Biochemist: The site on this bacterial MoaD/ThiS family protein combines hydrophobic strands with loops that offer backbone polar groups and a few charges. How does a nanobody cover the first without leaving the second unsatisfied?

Structural biologist: We can approach that through predictions. Every structure and outcome here is computed, not measured.

Biochemist: The target sequence is: MESKHMVRLELYGMARHLVGAGDMRVPVAPDATVGALLREAARLAPALVGVVLEADGTPIAPNYVLLDGRGTAALDDPVSDGDRPCLFVLASGG

The starting nanobody, numbered sequentially along its chain, is: EVQLVESGGGVVQPGGSLRLSCAASGSTSSIDIMAWYRQAPGKQRELVALITRDGSTYSADSVKGRFTISRVNAKDTVYLQMNSLRPEDTALYYCYMFGRRDGDYREYWGQGTLVTVSS

Computed backbone of the complex, before any changes:
């Protein structure tokens, strides 16, 4: 029914371990923001909540979302299905 | 391949200063995040400070106001200016870089440089 784009959210560090995969496919509206993307990611992967993301999708400091070619993303930045955002989680060690 | 070359560690008295530096050699990958971690004997490795490509920074509460991280993007180099050093800052300090290379994100770690704060 609704038009949705599938955004590939790449996962690194603790996020990768918690989800058990190097990425996840997140359905979002065509004009979604990074915040909307992360909110949906938190809903789809509850294991991230309280560790990597707040329940509303806000990254728990100092975790960051990176957008290729733009560095760190703000929550109100746009994201499109051609982007490959990365949820970067600072691990305490390798 | 990318290698991180660290320098600047040493022995200083409490209240002293040191400046750590770390340069990436080899590939010219895009480096999004540069950081310093440290590990004291018997403790877990902890993030000390990080700096993003656009210059935003984060520092652990234990070092705020005393340590300043900076980077020179053209040289793929990160620095940690450490002032007002305390015995609890004694640790092995690791350089860390994170960036995209050949379509994939990659992590790079240095071998560590020792900082000892002792009278």
């Amino acid at each position: 029914m609704e038009s949705k784009h599938m955004v590939r959210l790449e996962l690194y560090g603790m996020a990768r371990h918690l989800v058990g995969a190097g990425d996840m496919r997140v359905p979002v509206a065509p004009d979604a923001t990074v915040g909307a993307l992360l909110r949906e990611a938190a809903r789809l992967a509850p294991a991230l909540v309280g560790v990597v993301l707040e329940a509303d999708g806000t990254p728990i400091a100092p975790n960051y979302v990176l957008l290729d070619g733009r560095g760190t993303a703000a929550l109100d930045d746009p994201v499109s299905d051609g982007d490959r955002p990365c949820l970067f989680v600072l691990a305490s060690g390798g | 391949e990318v290698q991180l070359v660290e320098s600047g560690g040493g022995v200083v008295q409490p209240g002293g200063s040191l400046r750590l530096s770390c340069a990436a050699s080899g590939s010219t990958s895009s480096i999004d995040i540069m950081a310093w971690y440290r590990q004291a004997p018997g403790k877990q490795r902890e993030l000390v400070a990080l700096i993003t490509r656009d210059g935003s920074t984060y520092s652990a509460d234990s070092v705020k106001g005393r340590f300043t991280i900076s980077r020179v993007n053209a040289k793929d180099t990160v620095y940690l200016q450490m002032n007002s050093l305390r015995p609890e800052d004694t640790a092995l300090y690791y350089c860390y870089m994170f960036g995209r290379r050949d379509g994939d994100y990659r992590e790079y770690w240095g071998q560590g440089t020792l900082v000892t704060v002792s009278s």

What happens with T to I at position 28 and Y to H at position 58?

Structural biologist: The pair is predicted to be harmless, with no real gain, so the starting design remains the incumbent. Position 28, in CDR1, makes no lasting contact either way. In CDR2, histidine rests against target P62 as tyrosine does, suggesting that either flat ring suits the proline.

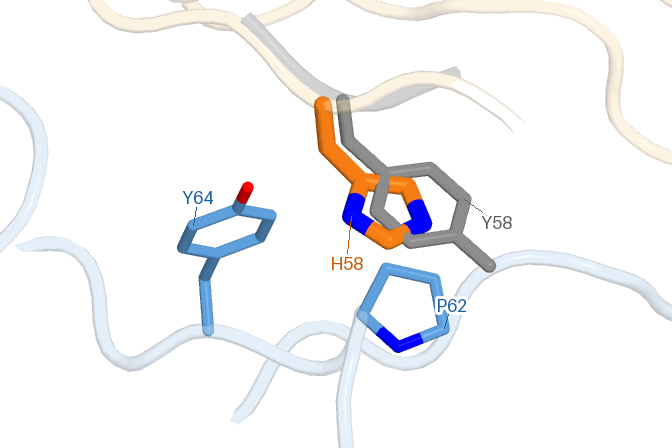
Y to H at position 58 beside target P62 and Y64, with the old side chain gray, the new one orange and target residues blue. Throughout, dashed lines are the polar contacts of just the one model drawn; only those that persist from model to model count as bonds in the text.

Biochemist: And R to E at position 100, in CDR3?

Structural biologist: That is expected to reduce affinity. The arginine forms a salt bridge with target D68, despite lying near target R84. Glutamate would put a negative charge beside D68, a plausible liability, though the variant cannot be placed reliably.

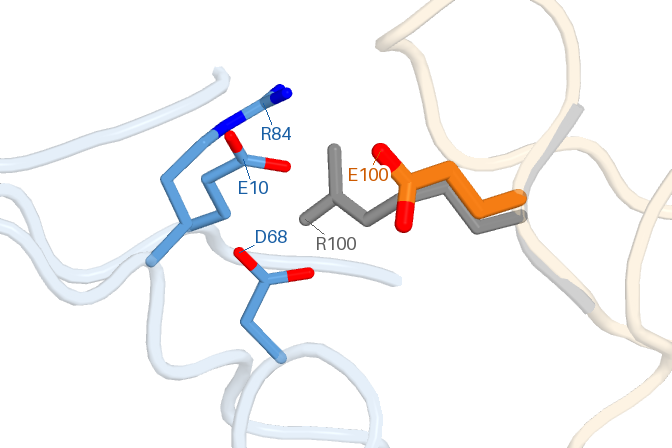
R to E at position 100, with target E10, D68 and R84.

Biochemist: What about F to M at position 98, also in CDR3?

Structural biologist: Methionine is predicted to destabilize the complex. The phenylalanine sits against target Y12, L66, C86 and F88, a hydrophobic strand surface. A flexible, unbranched chain may fit there less well, but the resulting binding mode is too uncertain to tell.

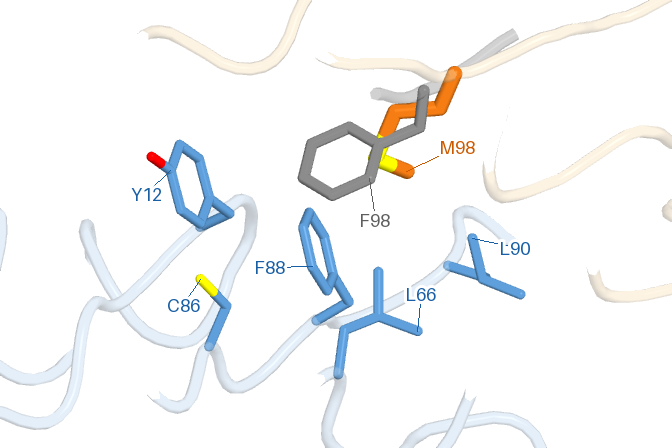
F to M at position 98, with target Y12, L66, C86, F88 and L90.

Biochemist: Next comes L to I at position 50, in CDR2.

Structural biologist: Predicted affinity is essentially unchanged, and the incumbent stays. Both isomers contact target Y64 and L90, so this patch seems to tolerate either shape. Binder Y37 loses its hydrogen bond to the target A91 backbone without evident cost.

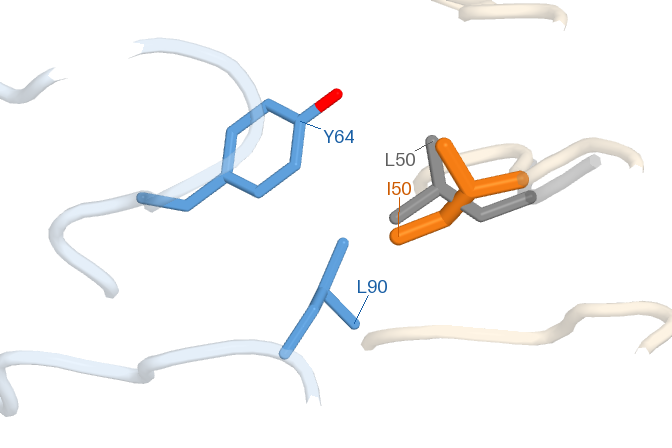
L to I at position 50, with target Y64 and L90.

Biochemist: How does F to L at position 98 fare?

Structural biologist: It is expected to enhance affinity, and it gives a new incumbent. Leucine keeps target L66 and F88 while giving up Y12 and C86. Binder I33 moves from target F88 to L90, binder Y37 switches its backbone hydrogen bond from A91 to L90, and binder Y58 gains A61, although binder D32 leaves L66. Given the methionine result, I infer that a compact, branched hydrophobe lets the surrounding interface settle better.

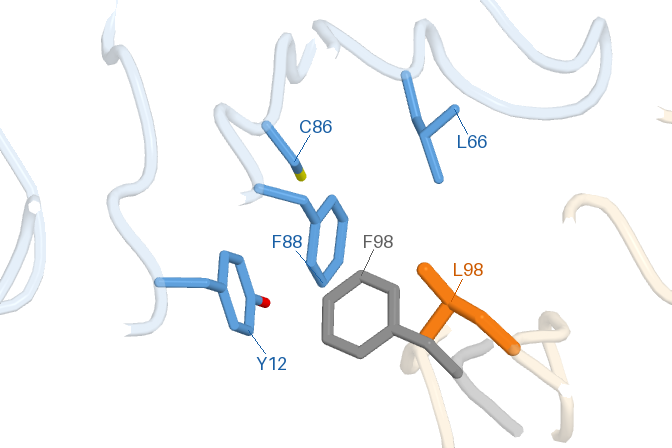
F to L at position 98, with target Y12, L66, C86 and F88.

Biochemist: And D to E at position 54, in CDR2?

Structural biologist: This mutation is predicted to stabilize the complex and is carried forward. Aspartate has no persistent partner, whereas glutamate hydrogen-bonds to target T72. The extra methylene probably supplies the reach. Binder D32 also regains target L66, and binder Y105 adds a hydrogen bond to the L67 backbone.

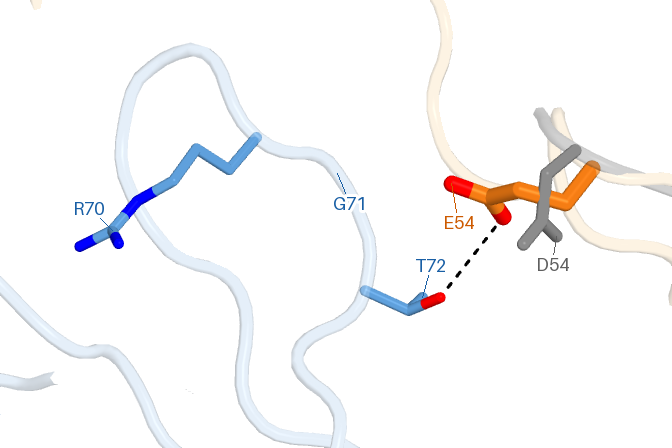
D to E at position 54, with target R70, G71 and T72.

Biochemist: What does Y to L at position 58 do?

Structural biologist: It is predicted to be very harmful. Tyrosine covers target A61 and P62, while leucine retains only P62. Binder L47 also loses target A91, including a backbone hydrogen bond, and binder I33 loses L90, though binder Y105 gains Y12. Since histidine is tolerated, ring shape seems to matter more than hydrophobicity.

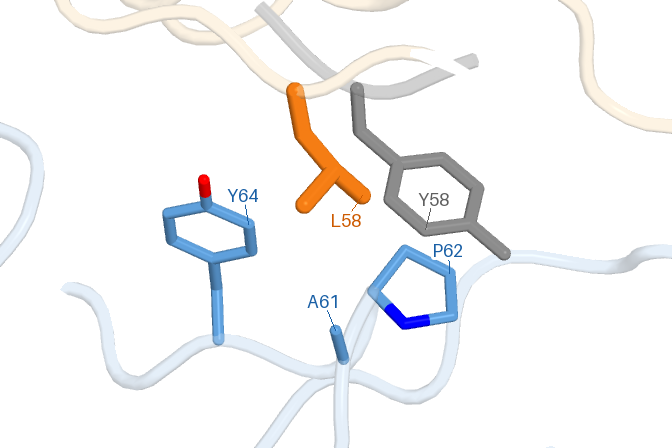
Y to L at position 58, with target A61, P62 and Y64.

Biochemist: The next step pairs S to D at position 29 with L to I at position 98.

Structural biologist: Together they are expected to enhance affinity, and both join the incumbent. Position 29, in CDR1, has no regular partner before or after, and isoleucine meets target L66 and F88 just as leucine does. The differences lie nearby: binder D32 gains target G71, and binder E54 adds a hydrogen bond to the T72 backbone. Binder I33 trades Y64 and L90 for L66, and binder Y37 leaves S92. A closer fit to the target loop may explain the gain, but neither mutation can be credited alone.

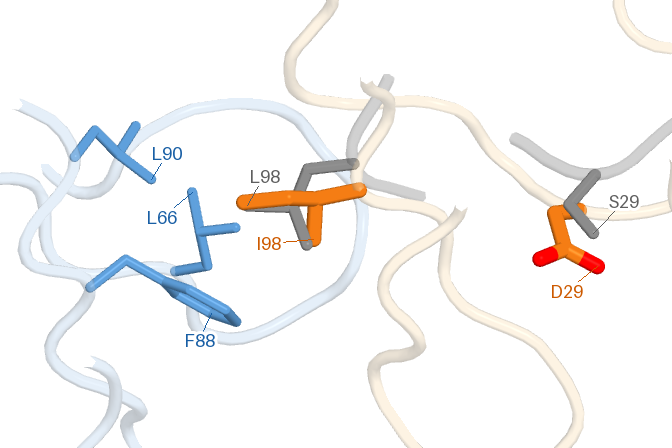
L to I at position 98 and S to D at position 29, with target L66, F88 and L90.

Biochemist: How about L to D at position 50 with T to E at position 52?

Structural biologist: These CDR2 mutations are predicted to destabilize the complex severely. In the incumbent, L50 covers target P62, Y64 and L90, and T52 touches Y64 and T72. Neither acid holds a contact, the nanobody shifts, and binder E54 and Y105 lose hydrogen bonds to the target backbone. Burying carboxylates against a largely nonpolar surface is probably too costly, though their separate effects are unknown.

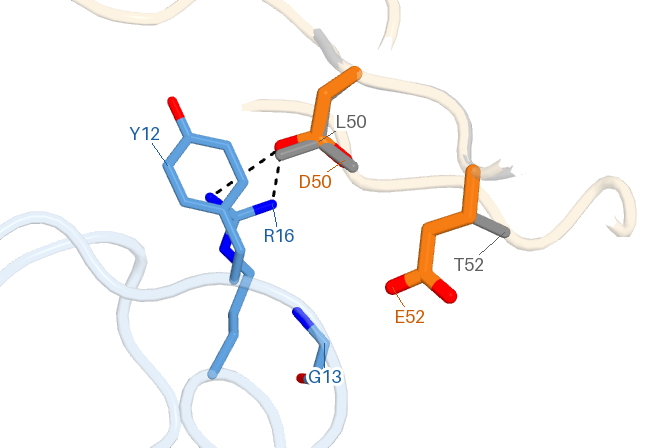
L to D at position 50 and T to E at position 52, with the old binder laid onto the new pose near target Y12, G13 and R16.

Biochemist: And Y to F at position 105, in CDR3?

Structural biologist: Expected affinity falls. Phenylalanine preserves the contacts with target L66, L67, C86 and F88, but the hydrogen bonds to the backbone of L67, D68 and G69 disappear. Binder D32 also loses L66, and binder E54 its bond to the T72 backbone. The hydroxyl appears to fasten the loop at the edge of the hydrophobic patch.

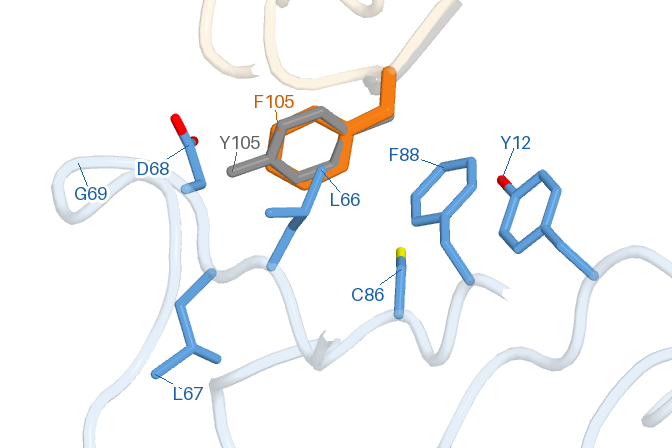
Y to F at position 105, with target L66, L67, D68, G69, C86 and F88.

Biochemist: What follows from I to L at position 33 and I to T at position 98?

Structural biologist: The combination is expected to reduce affinity sharply. Both isoleucines, in CDR1 and CDR3, lean on target L66, and I98 also meets F88. The variant has no dependable docking arrangement. Threonine keeps the branching but is smaller and polar, which may suit this surface poorly, although the leucine could contribute too.

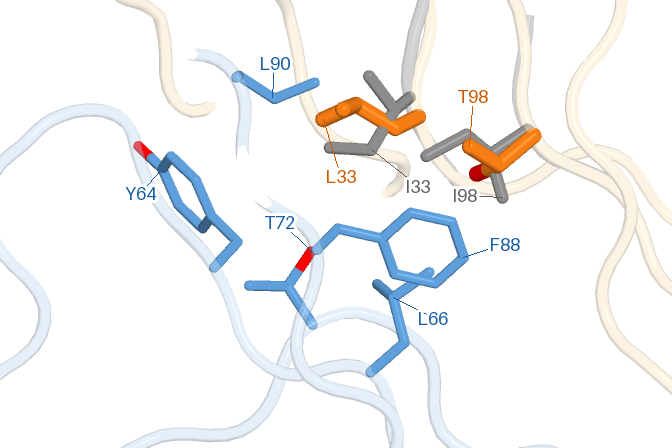
I to L at position 33 and I to T at position 98, with target Y64, L66, T72, F88 and L90.

Biochemist: Then Y to I at position 96, at the start of CDR3?

Structural biologist: The prediction is that it does great harm. The tyrosine lies against target L90, and with isoleucine the nanobody's placement becomes uncertain. The shorter side chain may fail to span the gap, though that contact alone hardly explains so large an effect.

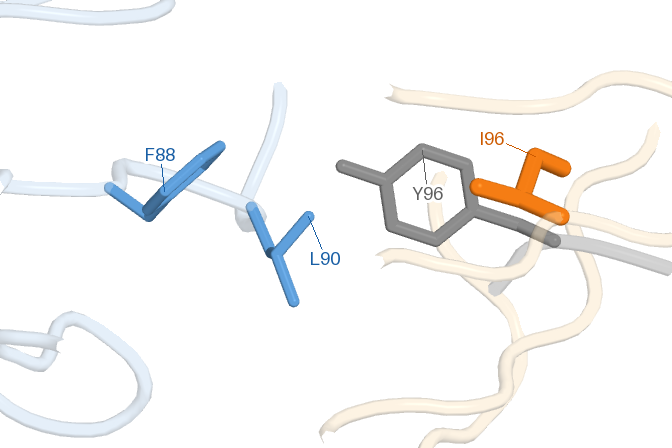
Y to I at position 96, with target F88 and L90.

Biochemist: What about Y to N at position 58 with D to S at position 104?

Structural biologist: This step is predicted to destabilize the complex. Asparagine keeps target P62 but loses A61. In CDR3, D104 forms a salt bridge with target R84, whereas serine finds no partner. Either loss could be responsible.

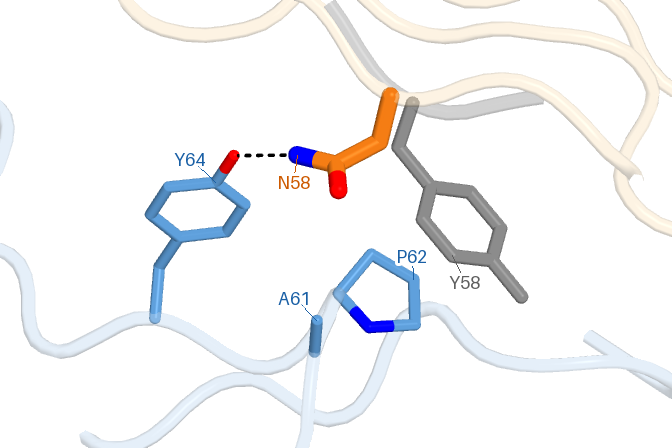
Y to N at position 58, with target A61, P62 and Y64.

Biochemist: And T to I at position 28 on its own?

Structural biologist: It is predicted to be neutral, so the incumbent keeps threonine. Neither side chain engages the target, leaving the added hydrophobic surface nothing to cover there. Binder Y105 drops its hydrogen bond to the D68 backbone without apparent penalty.

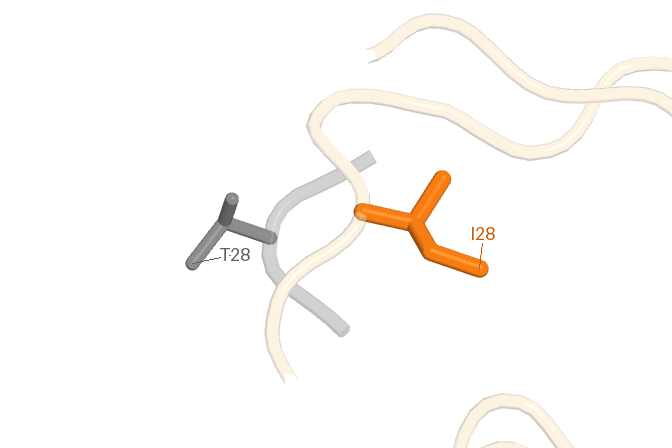
T to I at position 28, with no target residue close enough to be drawn.

Biochemist: How does E to D at position 107, in CDR3, turn out?

Structural biologist: It is expected to reduce affinity. Glutamate lies against target F88, presumably through its methylenes, while the shorter aspartate only grazes G94. Binder Y37 and Y96 gain hydrogen bonds to the backbone of target G93 and G94, respectively, but Y96 leaves L90 and binder Y105 loses its bond to L67. New bonds to the target's tail seem a poor exchange for those contacts.

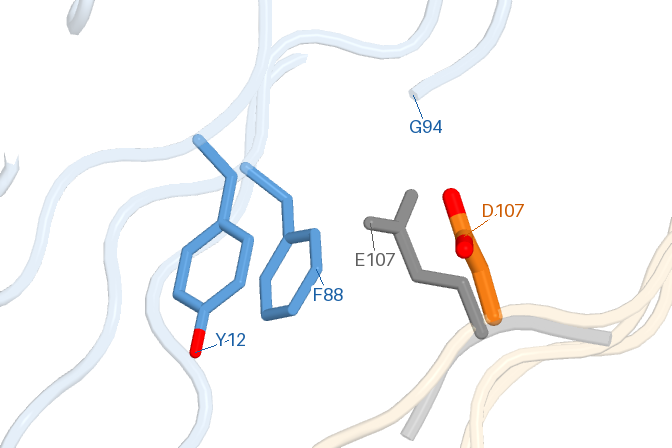
E to D at position 107, with target Y12, F88 and G94.

Biochemist: And I to Q at position 33?

Structural biologist: A large destabilization is predicted. Isoleucine offers target L66 a nonpolar partner, and glutamine would bring an amide there that needs hydrogen bonds. That mismatch is my inference, since the variant gives no trustworthy model of the complex.

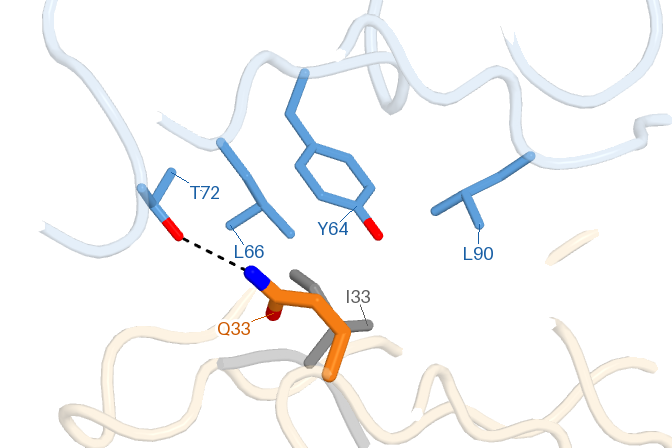
I to Q at position 33, with target Y64, L66, T72 and L90.

Biochemist: What of E to L at position 54?

Structural biologist: Leucine is predicted to be very harmful. Glutamate touches target G71 and hydrogen-bonds to both the side chain and backbone of T72. Leucine cannot make those bonds, and its complex is poorly defined. Taken with aspartate, this suggests that the position needs both reach and polarity.

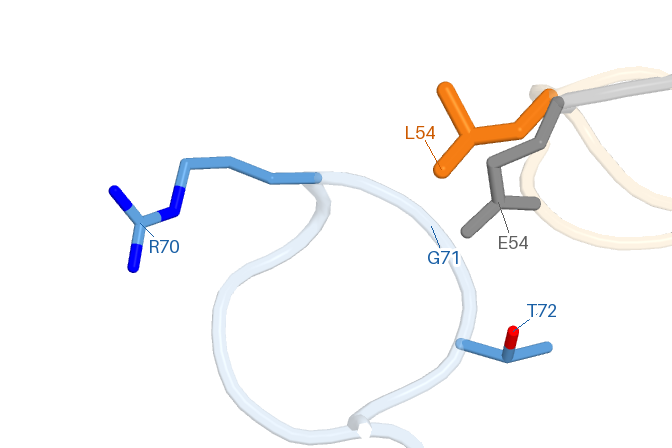
E to L at position 54, with the variant laid onto the earlier design's pose beside target R70, G71 and T72.

Biochemist: Which design comes out best overall?

Structural biologist: The one carrying S to D at position 29, D to E at position 54 and F to I at position 98. It is predicted to bind far better than the start, with a confidently modelled interface.

Its sequence is: EVQLVESGGGVVQPGGSLRLSCAASGSTDSIDIMAWYRQAPGKQRELVALITREGSTYSADSVKGRFTISRVNAKDTVYLQMNSLRPEDTALYYCYMIGRRDGDYREYWGQGTLVTVSS

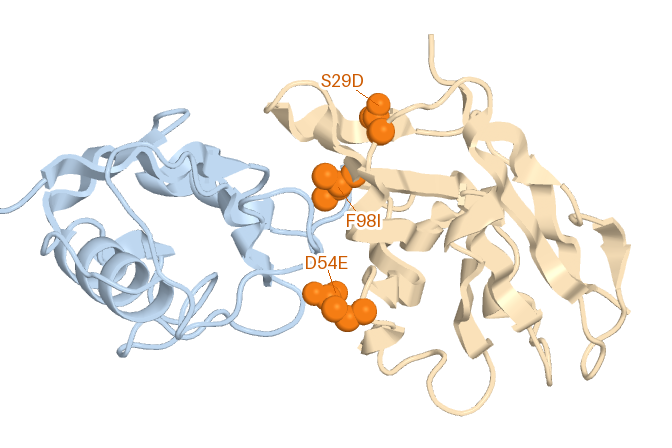
The final complex, with the target pale blue, the binder pale orange and side chains that differ from the start as orange spheres.

Biochemist: So what does this target want from a binder?

Structural biologist: On the strands, the predictions favor nonpolar cover: isoleucine or leucine at binder position 98 for target L66 and F88, isoleucine at 33 for L66, leucine or isoleucine at 50 for Y64 and L90, and tyrosine at 96 for L90. Glutamate at 107 reaches F88, and a ring at 58 suits P62.

Around that patch, they favor well-placed polar groups: binder E54 for target T72, the hydroxyl of binder Y105 for the L67 to G69 backbone, binder R100 beside target D68, and possibly binder D104 opposite target R84.

They disfavor acids at 50 and 52 together, glutamate at 100, glutamine at 33, methionine at 98, leucine at 54 or 58, and shorter side chains at 96 or 107.